User: The target is an archaeal ribonuclease P protein, with this sequence: MPRSRSKKNRRKQRAHAHSAHLSSLLLDSSMPMAVRHNAARHLRKVSMRHRISLISSINHAICRNCQSALIPGKSSRVRIRSGIRCTTCLNCGHVRRFGSQSKSGGGYDF

The starting nanobody, numbered sequentially rather than by an antibody scheme, is: QVQLQESGGGLVQPGGSLRLSCAASGFTVSNYIMGWFRQAPGKEREFVAASFSRGGSTNYADSVKGRFTISTDNAKNTVYLQMNSLNSGDTAVYYCAAGGVIFGGGAREEYYVYWGQGTQVTVSS

Co-folded model of the target and the binder:
Amino acid sequence: MPRSRSKKNRRKQRAHAHSAHLSSLLLDSSMPMAVRHNAARHLRKVSMRHRISLISSINHAICRNCQSALIPGKSSRVRIRSGIRCTTCLNCGHVRRFGSQSKSGGGYDF
Amino acid sequence: QVQLQESGGGLVQPGGSLRLSCAASGFTVSNYIMGWFRQAPGKEREFVAASFSRGGSTNYADSVKGRFTISTDNAKNTVYLQMNSLNSGDTAVYYCAAGGVIFGGGAREEYYVYWGQGTQVTVSS
Repeated sequence: MPRSRSKKNRRKQRAHAHSAHLSSLLLDSSMPMAVRHNAARHLRKVSMRHRISLISSINHAICRNCQSALIPGKSSRVRIRSGIRCTTCLNCGHVRRFGSQSKSGGGYDF
Repeated sequence: QVQLQESGGGLVQPGGSLRLSCAASGFTVSNYIMGWFRQAPGKEREFVAASFSRGGSTNYADSVKGRFTISTDNAKNTVYLQMNSLNSGDTAVYYCAAGGVIFGGGAREEYYVYWGQGTQVTVSS
């Protein structure tokens, strides 16, 4: 391994790789829902432990109450009311309302 | 084991074209942000292009817009960088990288968690 990697805090780099893997499972529609729910819960845990910021699309896919994956049409219901997006977790019933979204800067964000 | 293997680098004349390939194993490219970075001698590594094939999104550094095109072949689990109208400022080692969707498709290399070994591109007359 290059010596520059030892200067970059290997523990945080492993957390980043783990978070990338968990997010890939959460997004993968070929995975059983049990795997996707577990990925959501673990992703929230790893994110909080290592202070990794979640982009809004991932953050909106994890229930704040029960940490289940929020997949529209499968584990969540999405409704638009007066321009406000309301997402209901079908596992626990928690409702989260999303107002306006901040636009990402510069064209580097997706 | 995760691997990214770049190929297609070489010597090319100014105004020429080159296509870089990046074969991925150990993960599915369509579930990651795939990017290209480059490093010229004596310079910091810089962002070139990124794509998220599931979202149909691409992002390019201003210095390469209109000249470079990133694309993916999900069946081959491979990412490409088509480079046209090359000039001496494009001489660098080019690296393929994969980033978690959690980080977005930003130009910041700390968002990319898997890296290839690089392939040299040299533009000279």

How does it sit?

Model: The binder's CDR3 is central: Val101, Ile102 and Phe103 lie against a largely hydrophobic patch including target Leu43, Ile52, Leu54 and Ile58. Binder Asn31, Tyr32 and Val113 rest on the helix spanning target His16 to Ser24, while binder Ile33, Phe52, Ser57 and Asn59 meet the target's tail at Tyr108 and Phe110. All structures and binding effects here are computed, not measured.

User: Does the Ile33Tyr, Ile102Leu mutant still hold onto the target as well as the start?

Model: Yes, about as well, by prediction, so the start remains the running best. The pose shifts, and binder residue 33 trades target Phe110 for Ile55. Leu102 gives up target Leu43, Leu54 and a backbone hydrogen bond with Ile55, but reaches Ala15, His16, Val46, Ser47 and Ile52. Gains and losses may cancel.

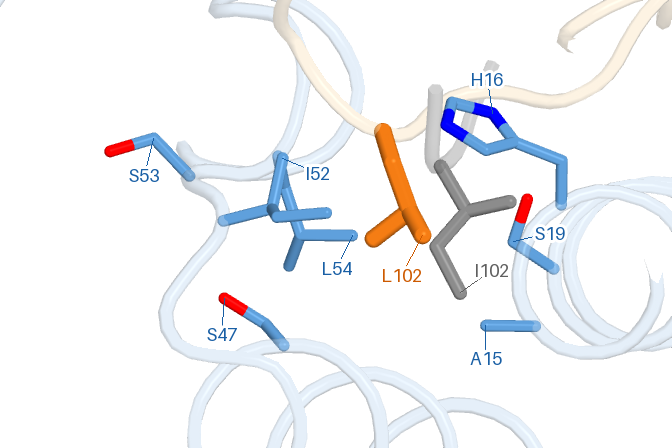
Ile102Leu near target His16 and Ile52, with the old side chain gray, the new one orange and target residues blue. Throughout, dashed lines are the polar contacts of just the one model drawn; the text goes by what most predictions agree on, which may be fewer bonds.

User: Do Ile33Lys and Gly104Arg reduce how well the binder holds on?

Model: Yes, the predicted hold is greatly reduced, and no reliable pose emerges. Binder Ile33 lies on target Phe110, and Gly104 grazes Ile55 and Phe110. Long, positively charged side chains plausibly suit these greasy neighbors poorly, though either mutation could be responsible.

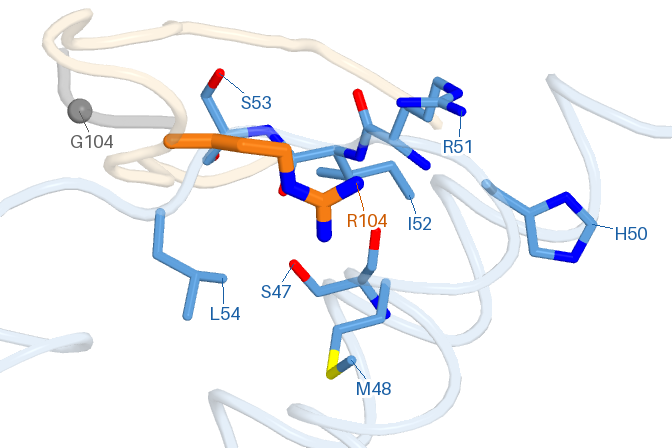
Gly104Arg laid onto the earlier pose, near target His50, Arg51 and Ile52.

User: Relative to the running best, is the Ile102Asp, Val113Ile mutant a tighter or a looser binder?

Model: Far looser, as modelled, with no dependable placement. Binder Ile102 normally sits against target Leu43 and Leu54, where burying a carboxylate should be costly. That seems likelier to matter than enlarging Val113 beside target His16 and Ala17, but the two are not separated.

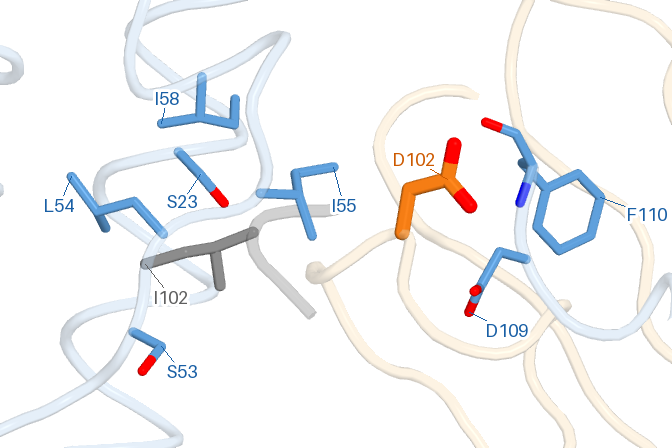
Ile102Asp laid onto the earlier pose, near target Leu54, Ile55 and Ile58.

User: Does the hold stay as good with Phe52Trp and Gly100Lys?

Model: No, it is predicted to be much weaker, and the pose is uncertain. Binder Phe52 rests on target Phe110, while Gly100 skims the helix at Ala20 and Ser23. Both replacements add bulk, and there may be no room for lysine against that helix.

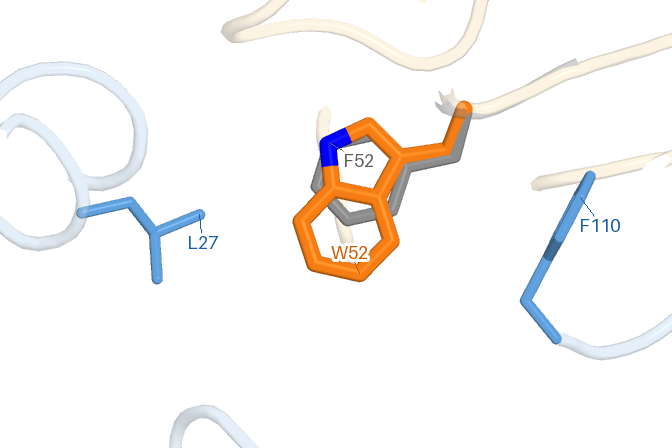
Phe52Trp laid onto the earlier pose, with target Leu27 and Phe110.

User: Do Gly100Met and Ile102Tyr weaken the hold?

Model: Yes, severely in the prediction, which finds no convincing pose. Neither adds charge, so size is a reasonable suspect: methionine fills the spot where binder Gly100 approaches target Ala20, and tyrosine brings a broad polar ring to the leucines that meet Ile102.

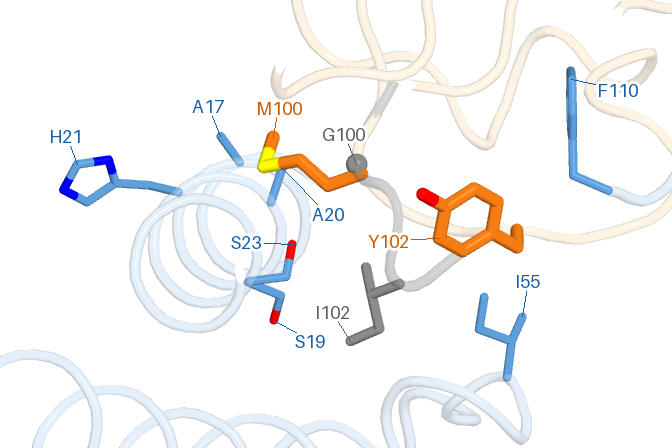
Ile102Tyr and Gly100Met laid onto the earlier pose, near target Ser19, Ala20 and Ile55.

User: Is the Ile102Leu, Phe103Ile mutant tighter or looser than the running best?

Model: Tighter, by prediction, and it becomes the running best. Binder Leu102 keeps target Ser19 and Leu54 and adds Ala15, His16 and Ser47. Residue 103 leaves target His16 and Ile52 to lie along Ser53, Leu54, Ile55 and Asp109, forming a backbone hydrogen bond with Ser53. Binder Ile33 also gains target Ile55, and Phe52 gains Ile58. Leucine brought no net benefit alongside Ile33Tyr, so the pairing may matter.

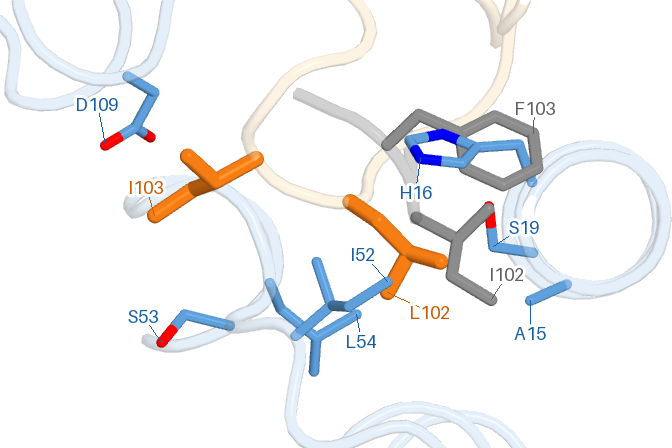
Ile102Leu and Phe103Ile among target His16, Ser53 and Leu54.

User: With those carried forward, does a Tyr32Ser, Glu110His mutant hold on as well?

Model: No, it is expected to hold far less well, and cannot be placed reliably. Serine removes the ring that binder Tyr32 lays over target Ala20 and Ser24. Binder Glu110 has a backbone hydrogen bond to target Gln13, which histidine could in principle keep, so the lost ring is the simpler explanation.

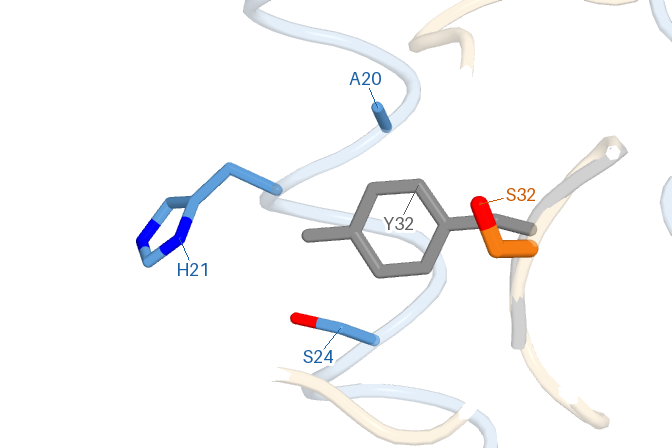
Tyr32Ser laid onto the earlier pose, facing target Ala20, His21 and Ser24.

User: Do Asn31Asp and Leu102Phe reduce the hold?

Model: Yes, the computed hold drops sharply, leaving no trustworthy pose. Binder Asn31 touches target Ser24 and Leu27 and has a backbone hydrogen bond to Ser23; aspartate adds charge there. Phenylalanine may also be too broad for Leu102's niche between target Ala15, Ser47 and Leu54.

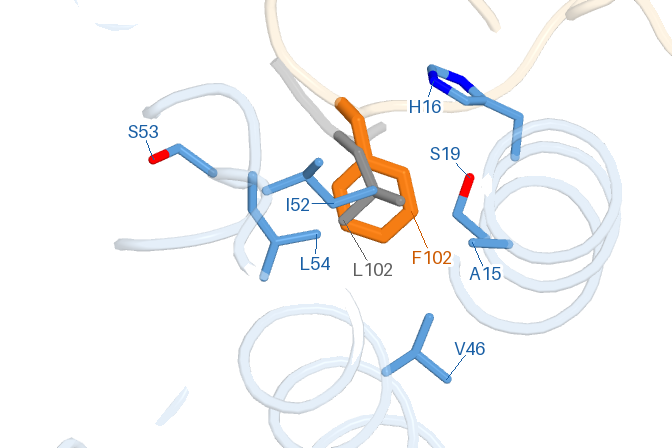
Leu102Phe among target Ala15, His16, Val46 and Leu54.

User: Is the Phe52Ser, Leu102Ile mutant tighter or looser?

Model: Much looser, the prediction says, with the pose unresolved. Binder Phe52 now spans target Leu27, Ile55, Ser57, Ile58 and Phe110, a surface serine cannot cover. Isoleucine at 102 is tolerated in the starting design, which points toward the missing ring, although it may fit differently beside Ile103.

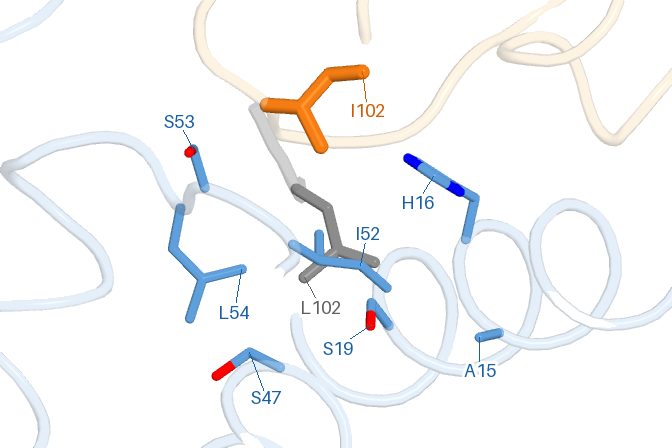
Leu102Ile near target His16, Ser19 and Leu54.

User: Does the binder hold on as well with Phe52Ile and Glu109Lys?

Model: No, its predicted hold is far weaker. Of Phe52's target partners, Ile52 of the binder keeps only Phe110, and binder Asn31 and Arg54 lose hydrogen bonds to target Ser23 and Leu27. Binder residue 109 has no lasting contact either way. Lost aromatic reach seems the likely cause, though the charge reversal could contribute.

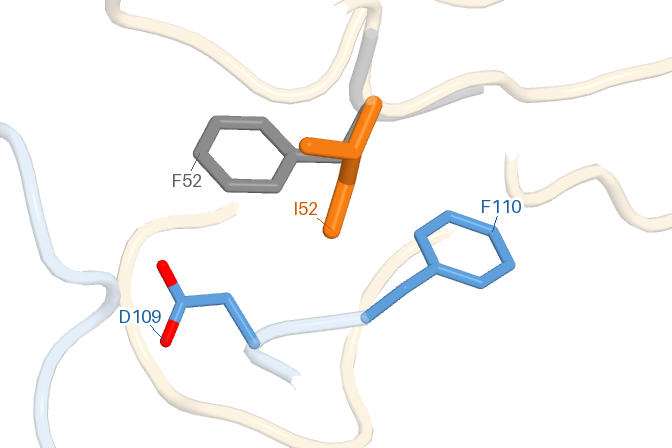
Phe52Ile beside target Asp109 and Phe110.

User: Do Leu102Lys and Glu110Leu loosen the hold?

Model: Yes, greatly, as modelled. Binder Lys102 touches only target His16 and Ile52, abandoning Ala15, Ser19, Ser47 and Leu54, perhaps because its charge resists burial. Binder residue 110 swaps its backbone hydrogen bond to target Gln13 for contact with Asn9, and binder Ile33 and Phe52 lose target Ile55 and Ile58.

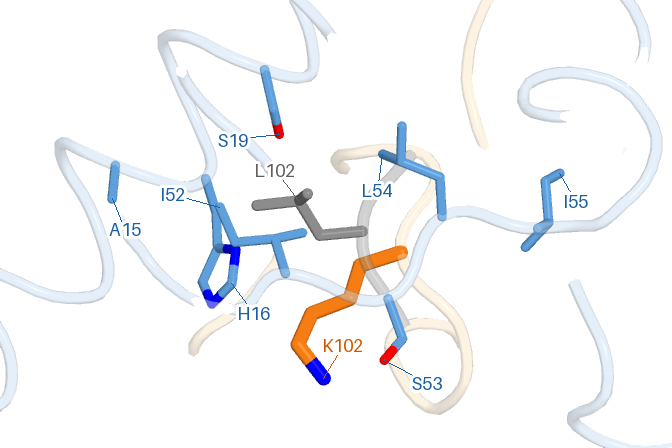
Leu102Lys near target His16, Ile52 and Leu54.

User: Is the Gly106Asn, Tyr111Asp mutant tighter or looser than the running best?

Model: Tighter, by prediction, so it takes over as the running best. Binder Gly106 only brushes target Phe110, whereas Asn106 lies against Tyr108 and Phe110 and hydrogen-bonds to the Tyr108 backbone. Asp111 largely surrenders the tyrosine's contact with target Lys12 and His16. The pose shifts: binder Phe47 reaches target Tyr108 and Asn59 bonds to the Asp109 backbone, while Phe52 loses Ile58. A better grip on the tail plausibly outweighs the losses, though neither mutation is tested alone.

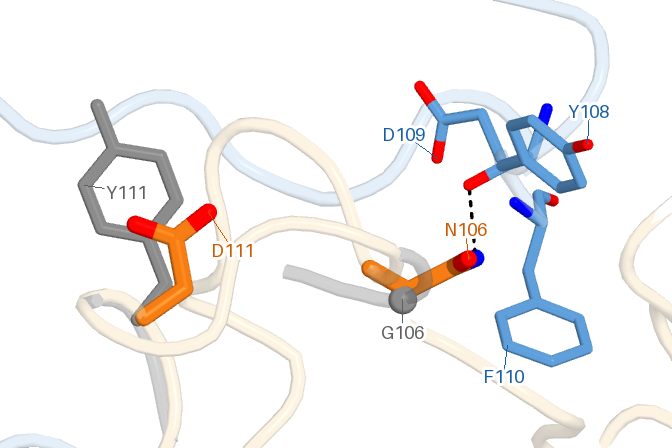
Gly106Asn and Tyr111Asp, with target Tyr108, Asp109 and Phe110.

User: Building on that, does a Ser57Trp, Asp111Asn mutant hold on just as well?

Model: No, it is predicted to hold less well. Binder Asn111 gains a hydrogen bond to target His16, but Trp57 loses the serine's contact with Phe110. In the shifted pose, binder Ile33 and Ala50 also leave target Phe110, and Phe47 leaves Tyr108. Tryptophan may crowd out the tail.

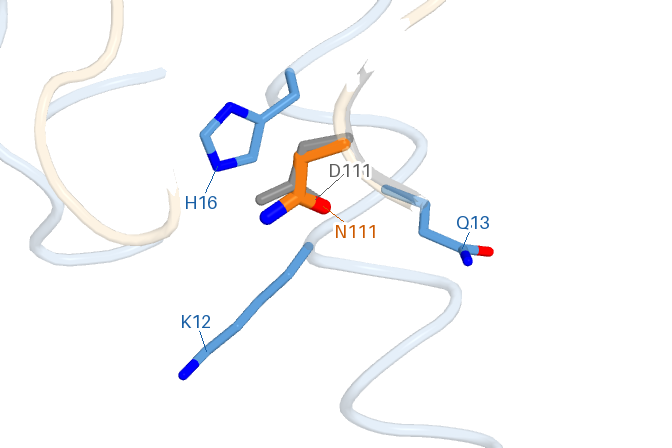
Asp111Asn near target Lys12, Gln13 and His16.

User: Do Phe52Leu and Ile103Phe reduce the hold?

Model: Yes, the expected hold is much reduced. Binder Leu52 keeps target Phe110 but loses Leu27 and Ile55, and hydrogen bonds from binder Asn59 and Leu102 disappear. Phe103 keeps the backbone bond with target Ser53 and adds packing around it, so suspicion falls mainly on position 52.

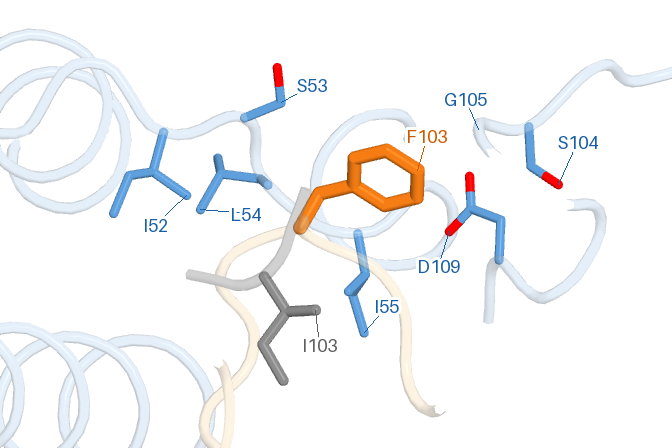
Ile103Phe along target Ser53, Leu54, Ile55 and Asp109.

User: Is the Arg54Ala, Ser57Ala mutant tighter or looser?

Model: Neither; predicted affinity roughly matches the running best, which stays. Binder Arg54 lies on target Ser24 and Leu27, while Ala54 merely grazes Leu27, suggesting that the long side chain adds little. Ala57 touches target Phe110 as serine does, so the hydroxyl looks dispensable.

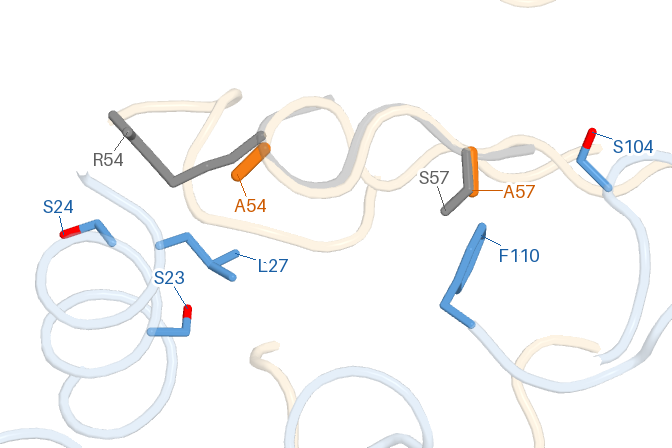
Arg54Ala and Ser57Ala, with target Ser24, Leu27 and Phe110.

User: Does the Val101Ile, Leu102Met mutant still hold on as well?

Model: No, far less well, in the prediction. Binder Ile101 keeps the backbone bond with target Ile55 and adds Leu54, but lacks valine's hydrogen bond to Ser19. Met102 loses target Ser47, His50 and the bond to His16. Binder Phe47 and Asn59 also stop packing on target Tyr108. Even conservative swaps may unseat this closely fitted loop.

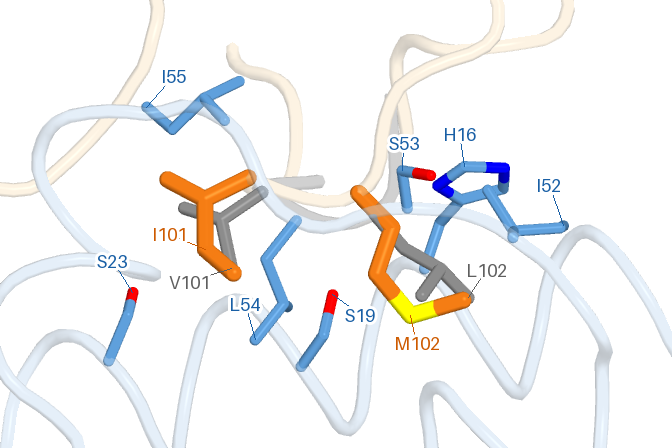
Val101Ile and Leu102Met among target His16, Ser19 and Ile55.

User: Which design is best overall?

Model: The one carrying Ile102Leu, Phe103Ile, Gly106Asn and Tyr111Asp, predicted to bind far better than the start, with a confidently modelled interface: QVQLQESGGGLVQPGGSLRLSCAASGFTVSNYIMGWFRQAPGKEREFVAASFSRGGSTNYADSVKGRFTISTDNAKNTVYLQMNSLNSGDTAVYYCAAGGVLIGGNAREEDYVYWGQGTQVTVSS

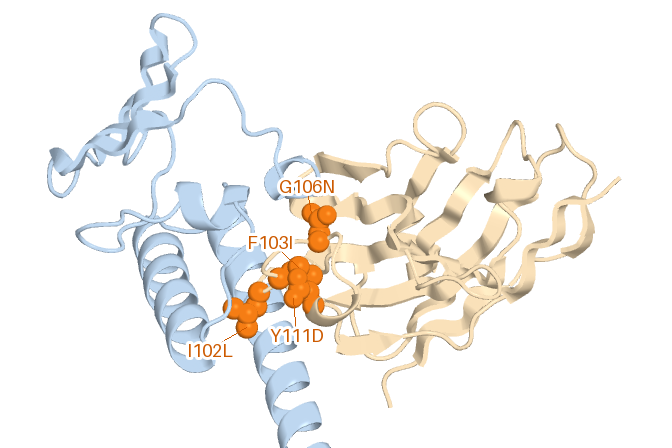
The final complex, with the target pale blue, the binder pale orange and the changed side chains as orange spheres.

User: What does this target want from a binder?

Model: The predictions favor a compact, aliphatic CDR3 core. Binder Val101 lies on target Ile55 and Ile58, and Leu102 nestles among Ala15, His16, Val46, Ser47 and Ile52, while Val101 and Ile103 form backbone hydrogen bonds with target Ile55 and Ser53. They also favor phenylalanine at binder position 52, bridging target Leu27, Ile55 and Phe110, and tyrosine at 32 against the helix. The target's aromatic tail suits hydrophobic neighbors such as binder Ile33 and Phe47, a small residue at 57, and amides at 59 and 106 that bond to its backbone. Binder position 54 appears forgiving.

They disfavor charged or aromatic residues at 102, bulk at 57 or 100, positive charge at 33 or 104, and replacing Phe52. Since every mutant carries paired changes, each single-position preference remains an inference.